# A minibinder for acyl-CoA thioesterase

Our target is acyl-CoA thioesterase from Halobacteria.

Target sequence: MPTVLDTYIENRFRVQPNHANNNGTLHGGHLMKWLDEIGAMSAMRFAGETCVTARVNELDFERPIGIGDTALVEAYVYDAGRTSVHVALRAWREEPRSGETEKTTESSFTFVAIDEENRSTPVPELTVETDEGEQLRRRALKS

Starting binder sequence: MDIEKLKERLPFAAELLAGYTGVKNVIPVRFYGQESLAVMRLDGEWKTLDITEEQAKEVEEFLS

A model of the two together, with the target as the first chain:
């Protein structure tokens, strides 16, 4: 059975001028797309099925990510229903030279696993085998 | 999400979304203190549209 850590995925996106608004900060639309993509990858890793976005919980992007910075996005599954997959998402601004990070948002997306006929399909049971996995899960449930 | 019901209940949302096709989902999002409506389209692209704090509350109430 998949563990929380088995579903953990992170990716880095360099913010370039074509990603930014006139103020030199990452457009919200690009950030939303990156969250959705990484979240879907985590959900699919868990479910073994195609997953589609069903719900996005409220988001507050507290800090800008500028041109030349890196957007670090992480996702992991913290809960599952019969056909639903609940994915925790965090985004960070990362300074590329030092690697120093500052969190900019934390949220969760709900995905639904679907089969080849686009019908909802059952997902495995989520397990937690390590202290690290439990800490991640507890953090997601708290928020 | 029922986009047609959202537009029916919230006239400002109908106006904001009038030029967009393929809208799958909308959520209120705050970007650096600016309230926005994040719009997910069927092609997987997202757009953000500035809204007022009151409008954000109306969308939140609709979604709850």
């Amino acid at each position: 059975m998949p563990t929380v850590l088995d579903t953990y995925i992170e990716n880095r996106f360099r913010v370039q001028p074509n990603h930014a608004n006139n103020n030199g900060t990452l457009h919200g639309g690009h950030l939303m797309k990156w969250l959705d993509e990484i979240g879907a990858m985590s959900a699919m890793r868990f479910a073994g099925e195609t997953c589609v976005t069903a719900r996005v919980n409220e988001l507050d992007f507290e800090r800008p990510i500028g041109i030349g910075d890196t957007a670090l996005v992480e996702a992991y599954v913290y809960d599952a229903g019969r056909t639903s997959v609940h994915v925790a998402l965090r985004a960070w601004r990362e300074e590329p030279r030092s690697g120093e990070t500052e969190k900019t948002t934390e949220s969760s997306f709900t995905f639904v696993a679907i089969d080849e006929e686009n019908r909802s399909t059952p997902v495995p049971e989520l397990t937690v085998e390590t202290d690290e996995g439990e800490q991640l899960r507890r953090r997601a449930l708290k928020s | 999400m029922d986009i047609e019901k959202l537009k029916e209940r919230l006239p400002f949302a109908a106006e904001l979304l009038a030029g967009y096709t393929g809208v799958k989902n909308v959520i209120p999002v705050r970007f650096y203190g600016q309230e926005s409506l994040a719009v997910m389209r069927l092609d997987g692209e997202w757009k953000t549209l500035d809204i007022t704090e009151e409008q954000a509350k109306e969308v939140e109430e609709f979604l709850s």

Every structure and binding outcome here is a computer prediction rather than a measurement.

## The first strand and the sheet beside it

We begin with the binder mutations R30->V/A38->E, and computed binding goes down. In the starting design, R30 on the first strand makes backbone hydrogen bonds with target L59 and F61, plus a salt bridge with target D60. A38, on the second strand, rests against target M32. The variant cannot be placed reliably, and this trial alone cannot divide the blame.

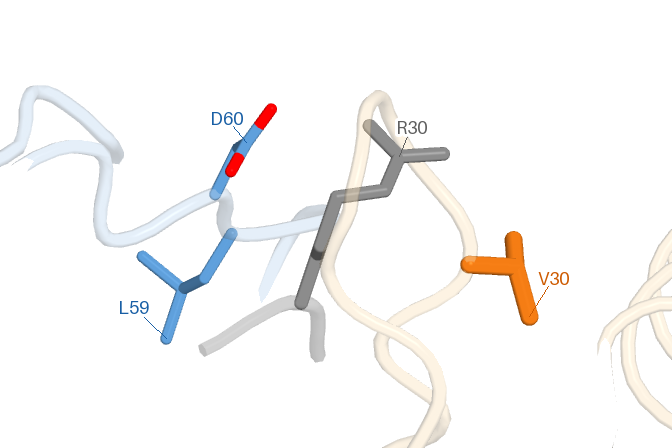
R30->V is laid onto the earlier pose beside target L59 and D60, with the old side chain gray, the new one orange and target residues blue. In every panel, a dashed line is a polar contact in that particular model; some don't hold up in repeat predictions, and the text doesn't count them.

The next trial takes A38->E alone, and predicted binding is again reduced. No dependable pose emerges, but we can infer that a long, charged glutamate fits poorly where a methyl group meets the hydrophobic M32 of the target. The separate cost of replacing R30 remains unknown.

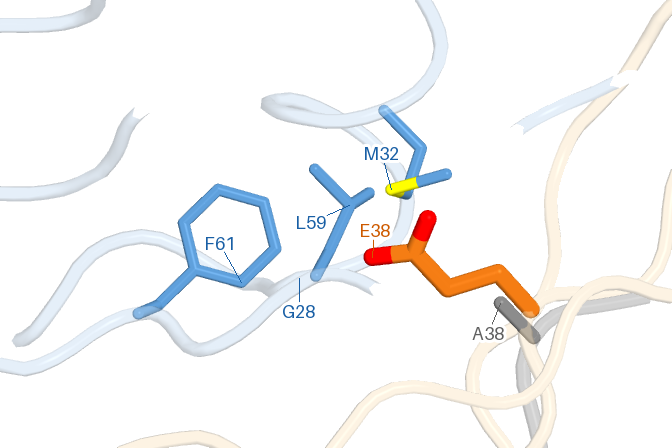
A38->E is laid onto the earlier pose among target G28, M32, L59 and F61.

With F31->N/E45->S, the modelled interface deteriorates. The ring of binder F31 lies against target G28 and F61, while E45, on the third strand, pairs with target K33. Small polar replacements would give up both the aromatic surface and the charge. The variant's position is uncertain, and either loss could be responsible.

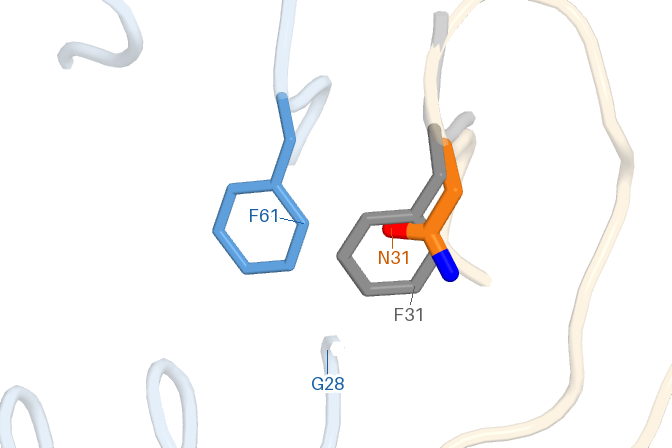
F31->N is shown with target G28 and F61.

Now take G44->Q, on the third strand: predicted binding is essentially unchanged. Glycine only grazes target K33, whereas glutamine reaches target D36 and hydrogen bonds to it. Meanwhile, binder E45 loses its salt bridge with target K33, so one polar contact may simply be traded for another. We keep the starting design.

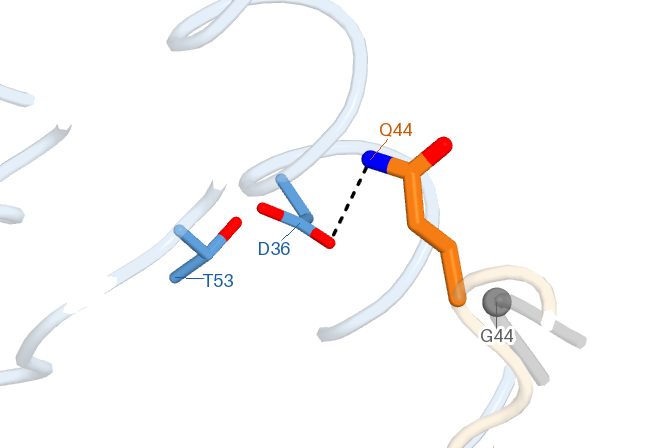
G44->Q is shown with target D36 and T53.

## The second strand

S36->P is expected to reduce affinity. Binder S36 has no lasting contact with the target, and the variant has no trustworthy pose, so contacts offer no explanation. Proline restricts the backbone and lacks an amide hydrogen, which could distort the strand and shift the neighbours that do touch the target.

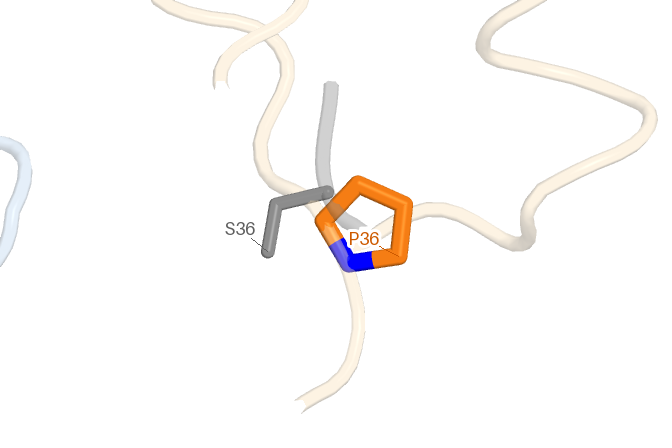
S36->P is shown with no target residue near enough to draw.

For M40->I/G44->L, computed binding drops. Binder M40 lies against target T53, and G44 sits at the fringe of target K33. We are exchanging a flexible chain for a branched one while adding bulk nearby. Either could disturb the fit, and the new contacts cannot be read with confidence.

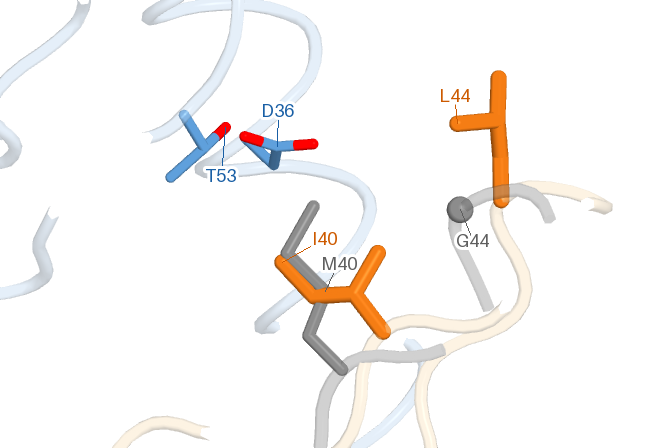
M40->I/G44->L is shown with target D36 and T53.

The single mutation M40->V also reduces predicted binding. Valine is shorter than methionine and branches right beside the backbone, so it may fail to span the distance to target T53. That is an inference, since this variant's placement is unresolved.

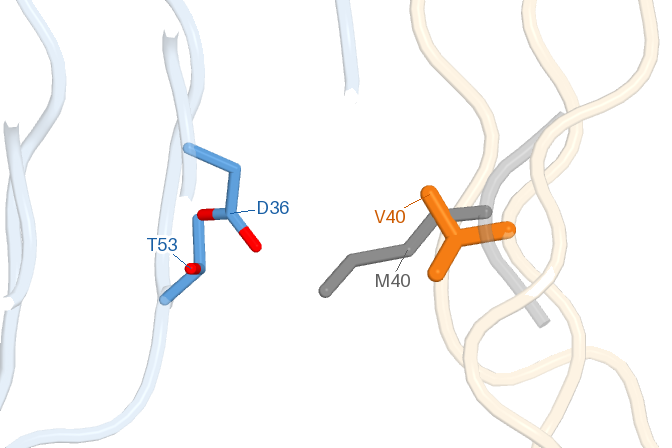
M40->V is shown with target D36 and T53.

What about A38->V? The modelled interface deteriorates, leaving no clear bound arrangement. Valine is hydrophobic and comfortable in a strand, so it should be chemically compatible with target M32. Taken together with the glutamate result, this suggests that there is little room here for anything larger than alanine.

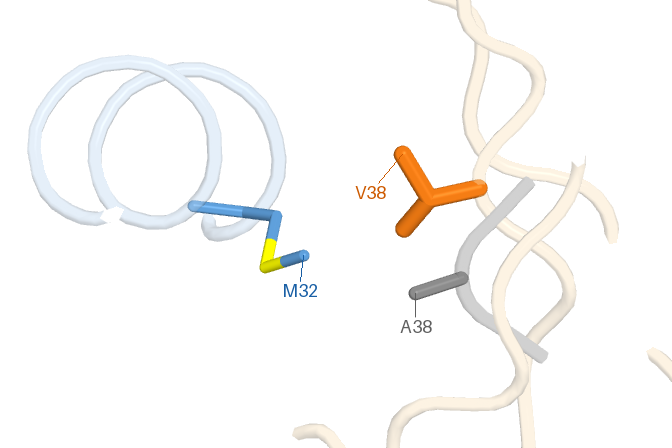
A38->V is shown with target M32.

## The loop and the third strand

Next comes Y32->W/G44->Y, and computed binding stays about level. In the binder's loop, tryptophan keeps tyrosine's backbone hydrogen bond with target F61 and its packing against target F61, R63 and P64. Y44 merely brushes target V52, in place of glycine's faint contact with target K33. The loop site seems to accept either ring, but neither mutation is carried forward.

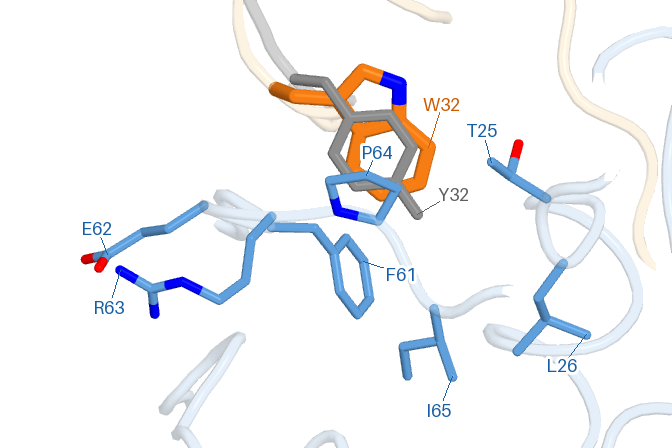
Y32->W is shown with target residues including F61, R63 and P64.

When we try T48->Y, predicted binding is reduced. Binder T48, on the third strand, sits against G28 in a target helix. A glycine lets neighbours come very close to the backbone, and a bulky ring may prevent that approach, though we have no reliable structure to check.

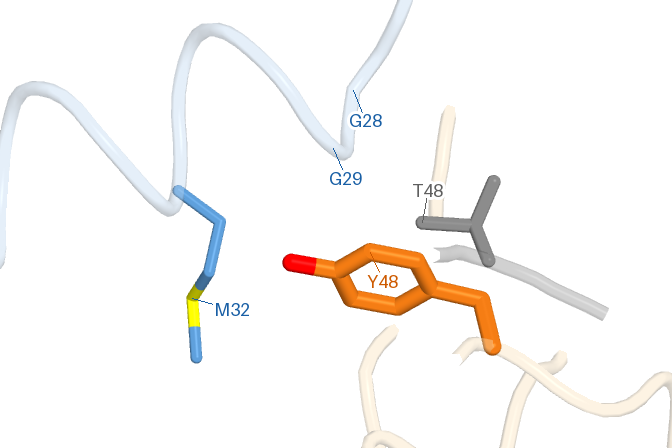
T48->Y is shown with target G28, G29 and M32.

The pair G19->Q/Y32->V sends computed binding down. Binder G19, in another loop, makes no consistent target contact, while Y32 spreads across target F61, R63 and P64. Valine would cover less of that surface, but losing a loop glycine could also strain the fold. With the pose in doubt, both explanations stay open.

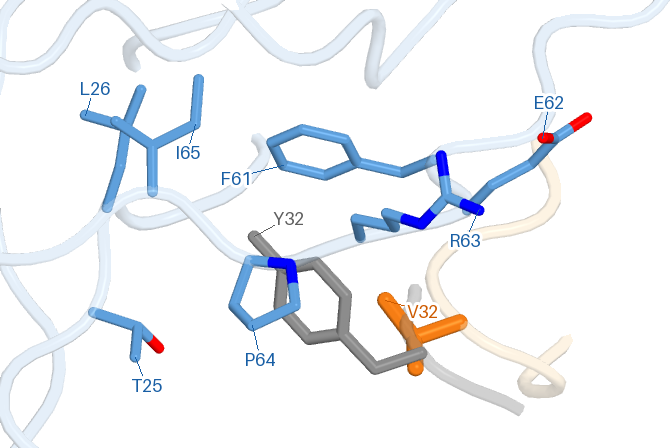
Y32->V is shown with target residues including F61, R63 and P64.

W46->H is expected to lower affinity. From the third strand, W46 covers G29, M32, K33 and D36 along the target helix. Histidine is smaller and more polar, and probably cannot replace that broad surface. The variant settles into no convincing position.

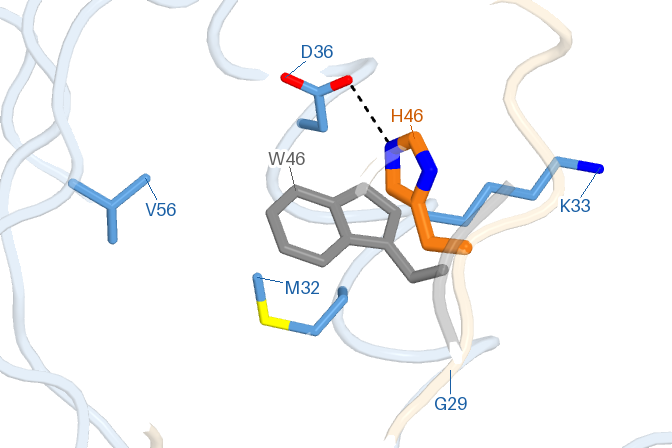
W46->H is shown with target G29, M32, K33, D36 and V56.

After E45->D, predicted binding is about the same. Aspartate keeps the charge but is one carbon shorter, and both the packing and the salt bridge with target K33 disappear. That charge pair apparently contributes little, which hints that F31 matters more in the earlier F31->N/E45->S trial. The start remains the best design so far.

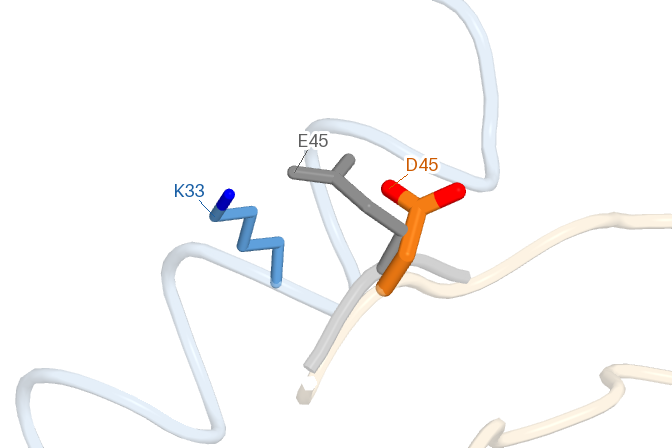
E45->D is shown with target K33.

## Across the face of the sheet

On the first strand we try I27->A, and computed binding goes up. Alanine still touches target V56, as isoleucine does, and L63 in the binder's third helix gains a backbone hydrogen bond to target R55. Perhaps the smaller side chain lets that part of the binder settle closer. This becomes the best design so far.

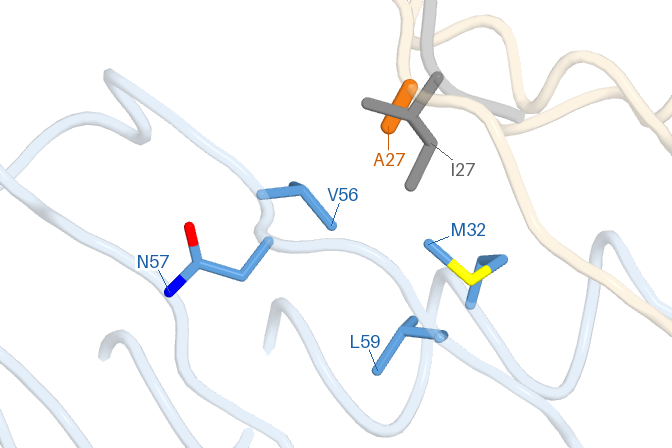
I27->A is shown with target M32, V56, N57 and L59.

On top of that we add V29->I/M40->K, and the modelled interface improves. I29 meets the same target residues as valine: M32, L59 and F61. At binder position 40, methionine's contact with target T53 gives way to a salt bridge between lysine and target D36.

Elsewhere, binder F31 shifts from target M32 to H27, binder N25 loses a hydrogen bond to the backbone of target A54, and binder E60 no longer sits near the like charge of target E58. The new salt bridge is a plausible source of the gain, but this trial does not isolate it. Both mutations are carried forward.

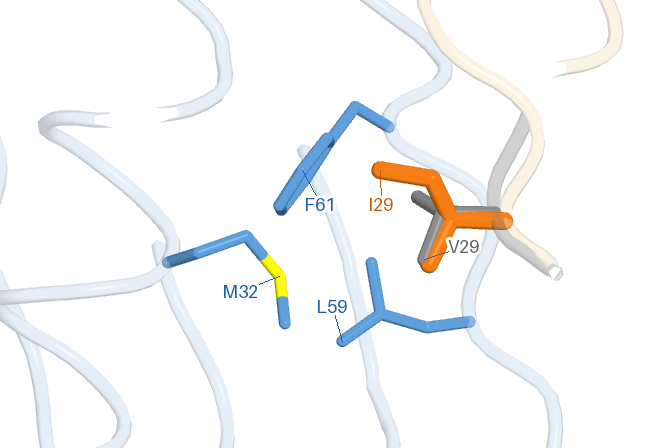
V29->I is shown with target M32, L59 and F61.

With Y32->R, predicted binding is reduced. Arginine preserves the backbone hydrogen bond with target F61 and bonds to target T25, in place of tyrosine's bond to the backbone of target L26. But of the packing against target F61, R63 and P64, only that with P64 survives. Considering tryptophan and valine as well, we can infer that this patch prefers a broad aromatic ring. Y32 stays.

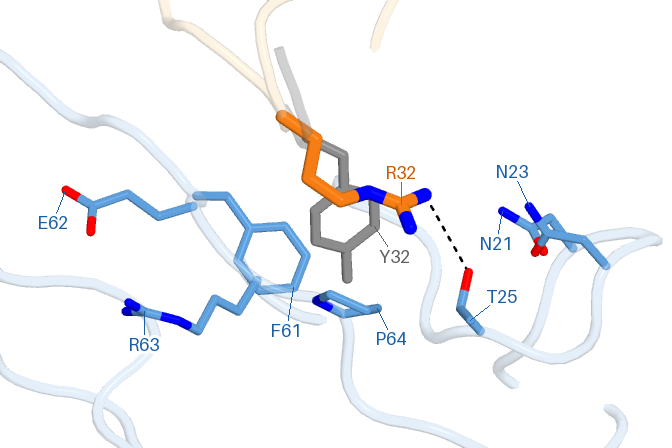
Y32->R is shown with target residues including T25, F61, R63 and P64.

Then comes K40->A, and computed binding goes down sharply. Alanine cannot form the salt bridge with target D36, and the binder no longer has a well-defined placement. Together with the methionine, valine and isoleucine variants, this suggests that the position needs reach, ideally ending in a positive charge. We keep K40.

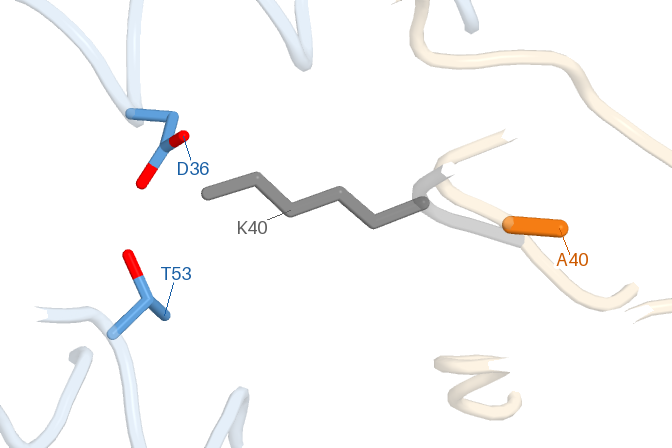
K40->A is shown with target D36 and T53.

The combination I29->V/E35->M is expected to enhance affinity. The restored valine keeps its contacts with target M32, L59 and F61, and binder F31 returns from target H27 to M32. Binder position 35, on the second strand, has no persistent target contact as either residue. Valine may leave F31 more room, or methionine may act indirectly; we cannot separate them. This is now the best design so far.

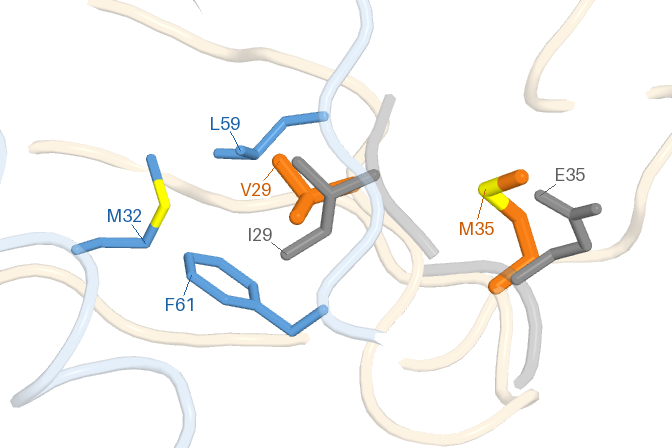
I29->V/E35->M is shown with target M32, L59 and F61.

With K47->D, on the third strand, predicted binding is improved. Neither side chain makes a stable contact with the target, and the only change elsewhere is that binder K40 loses a hydrogen bond to target T53. The contacts do not explain this gain. The mutation is kept.

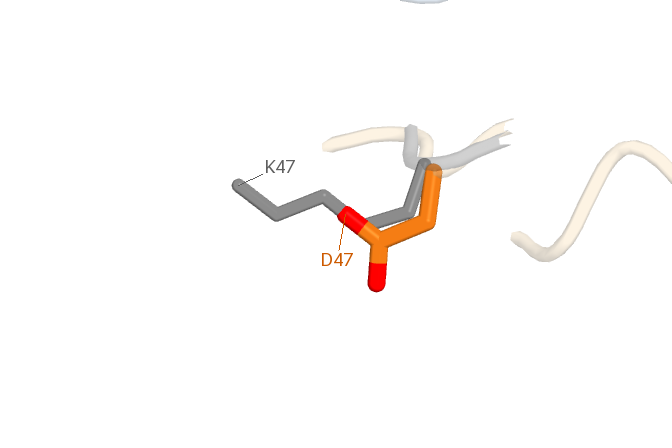
K47->D is shown with no target residue near enough to draw.

## The interface as a whole

The best design overall carries I27->A/E35->M/M40->K/K47->D, and its predicted binding is greatly improved over the start.

Final binder sequence: MDIEKLKERLPFAAELLAGYTGVKNVAPVRFYGQMSLAVKRLDGEWDTLDITEEQAKEVEEFLS

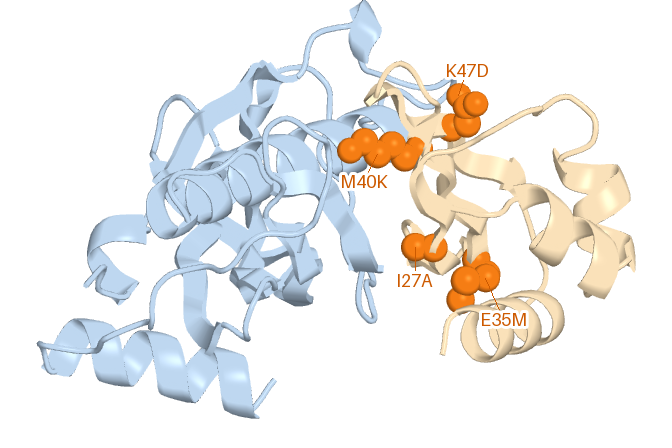
The whole final complex is shown with the target pale blue, the binder pale orange and the side chains that differ from the start as orange spheres.

So what does this target want? The predictions favor a binder sheet whose edge pairs with the backbone of target L59 and F61, here through R30 and Y32. They favor aromatic side chains around that edge: F31 against target G28, L31, M32 and F61, tyrosine or tryptophan at position 32 against the target loop, and W46 along the target helix.

Between these, compact residues fare best: A27 beside target V56, A38 against target M32 and T48 against target G28, with valine or isoleucine at position 29. At position 40, the predictions favor a long, positive side chain that reaches target D36, whereas the salt bridge from binder E45 appears dispensable. In the final model, binder R30 also pairs with target D60, and binder E60 and L63 engage target R55. Binder M35 and D47 have no evident contact role.

The predictions argue against enlarging binder positions 38 and 48, putting proline in the second strand, giving up the large aromatic rings, and placing a short side chain at position 40.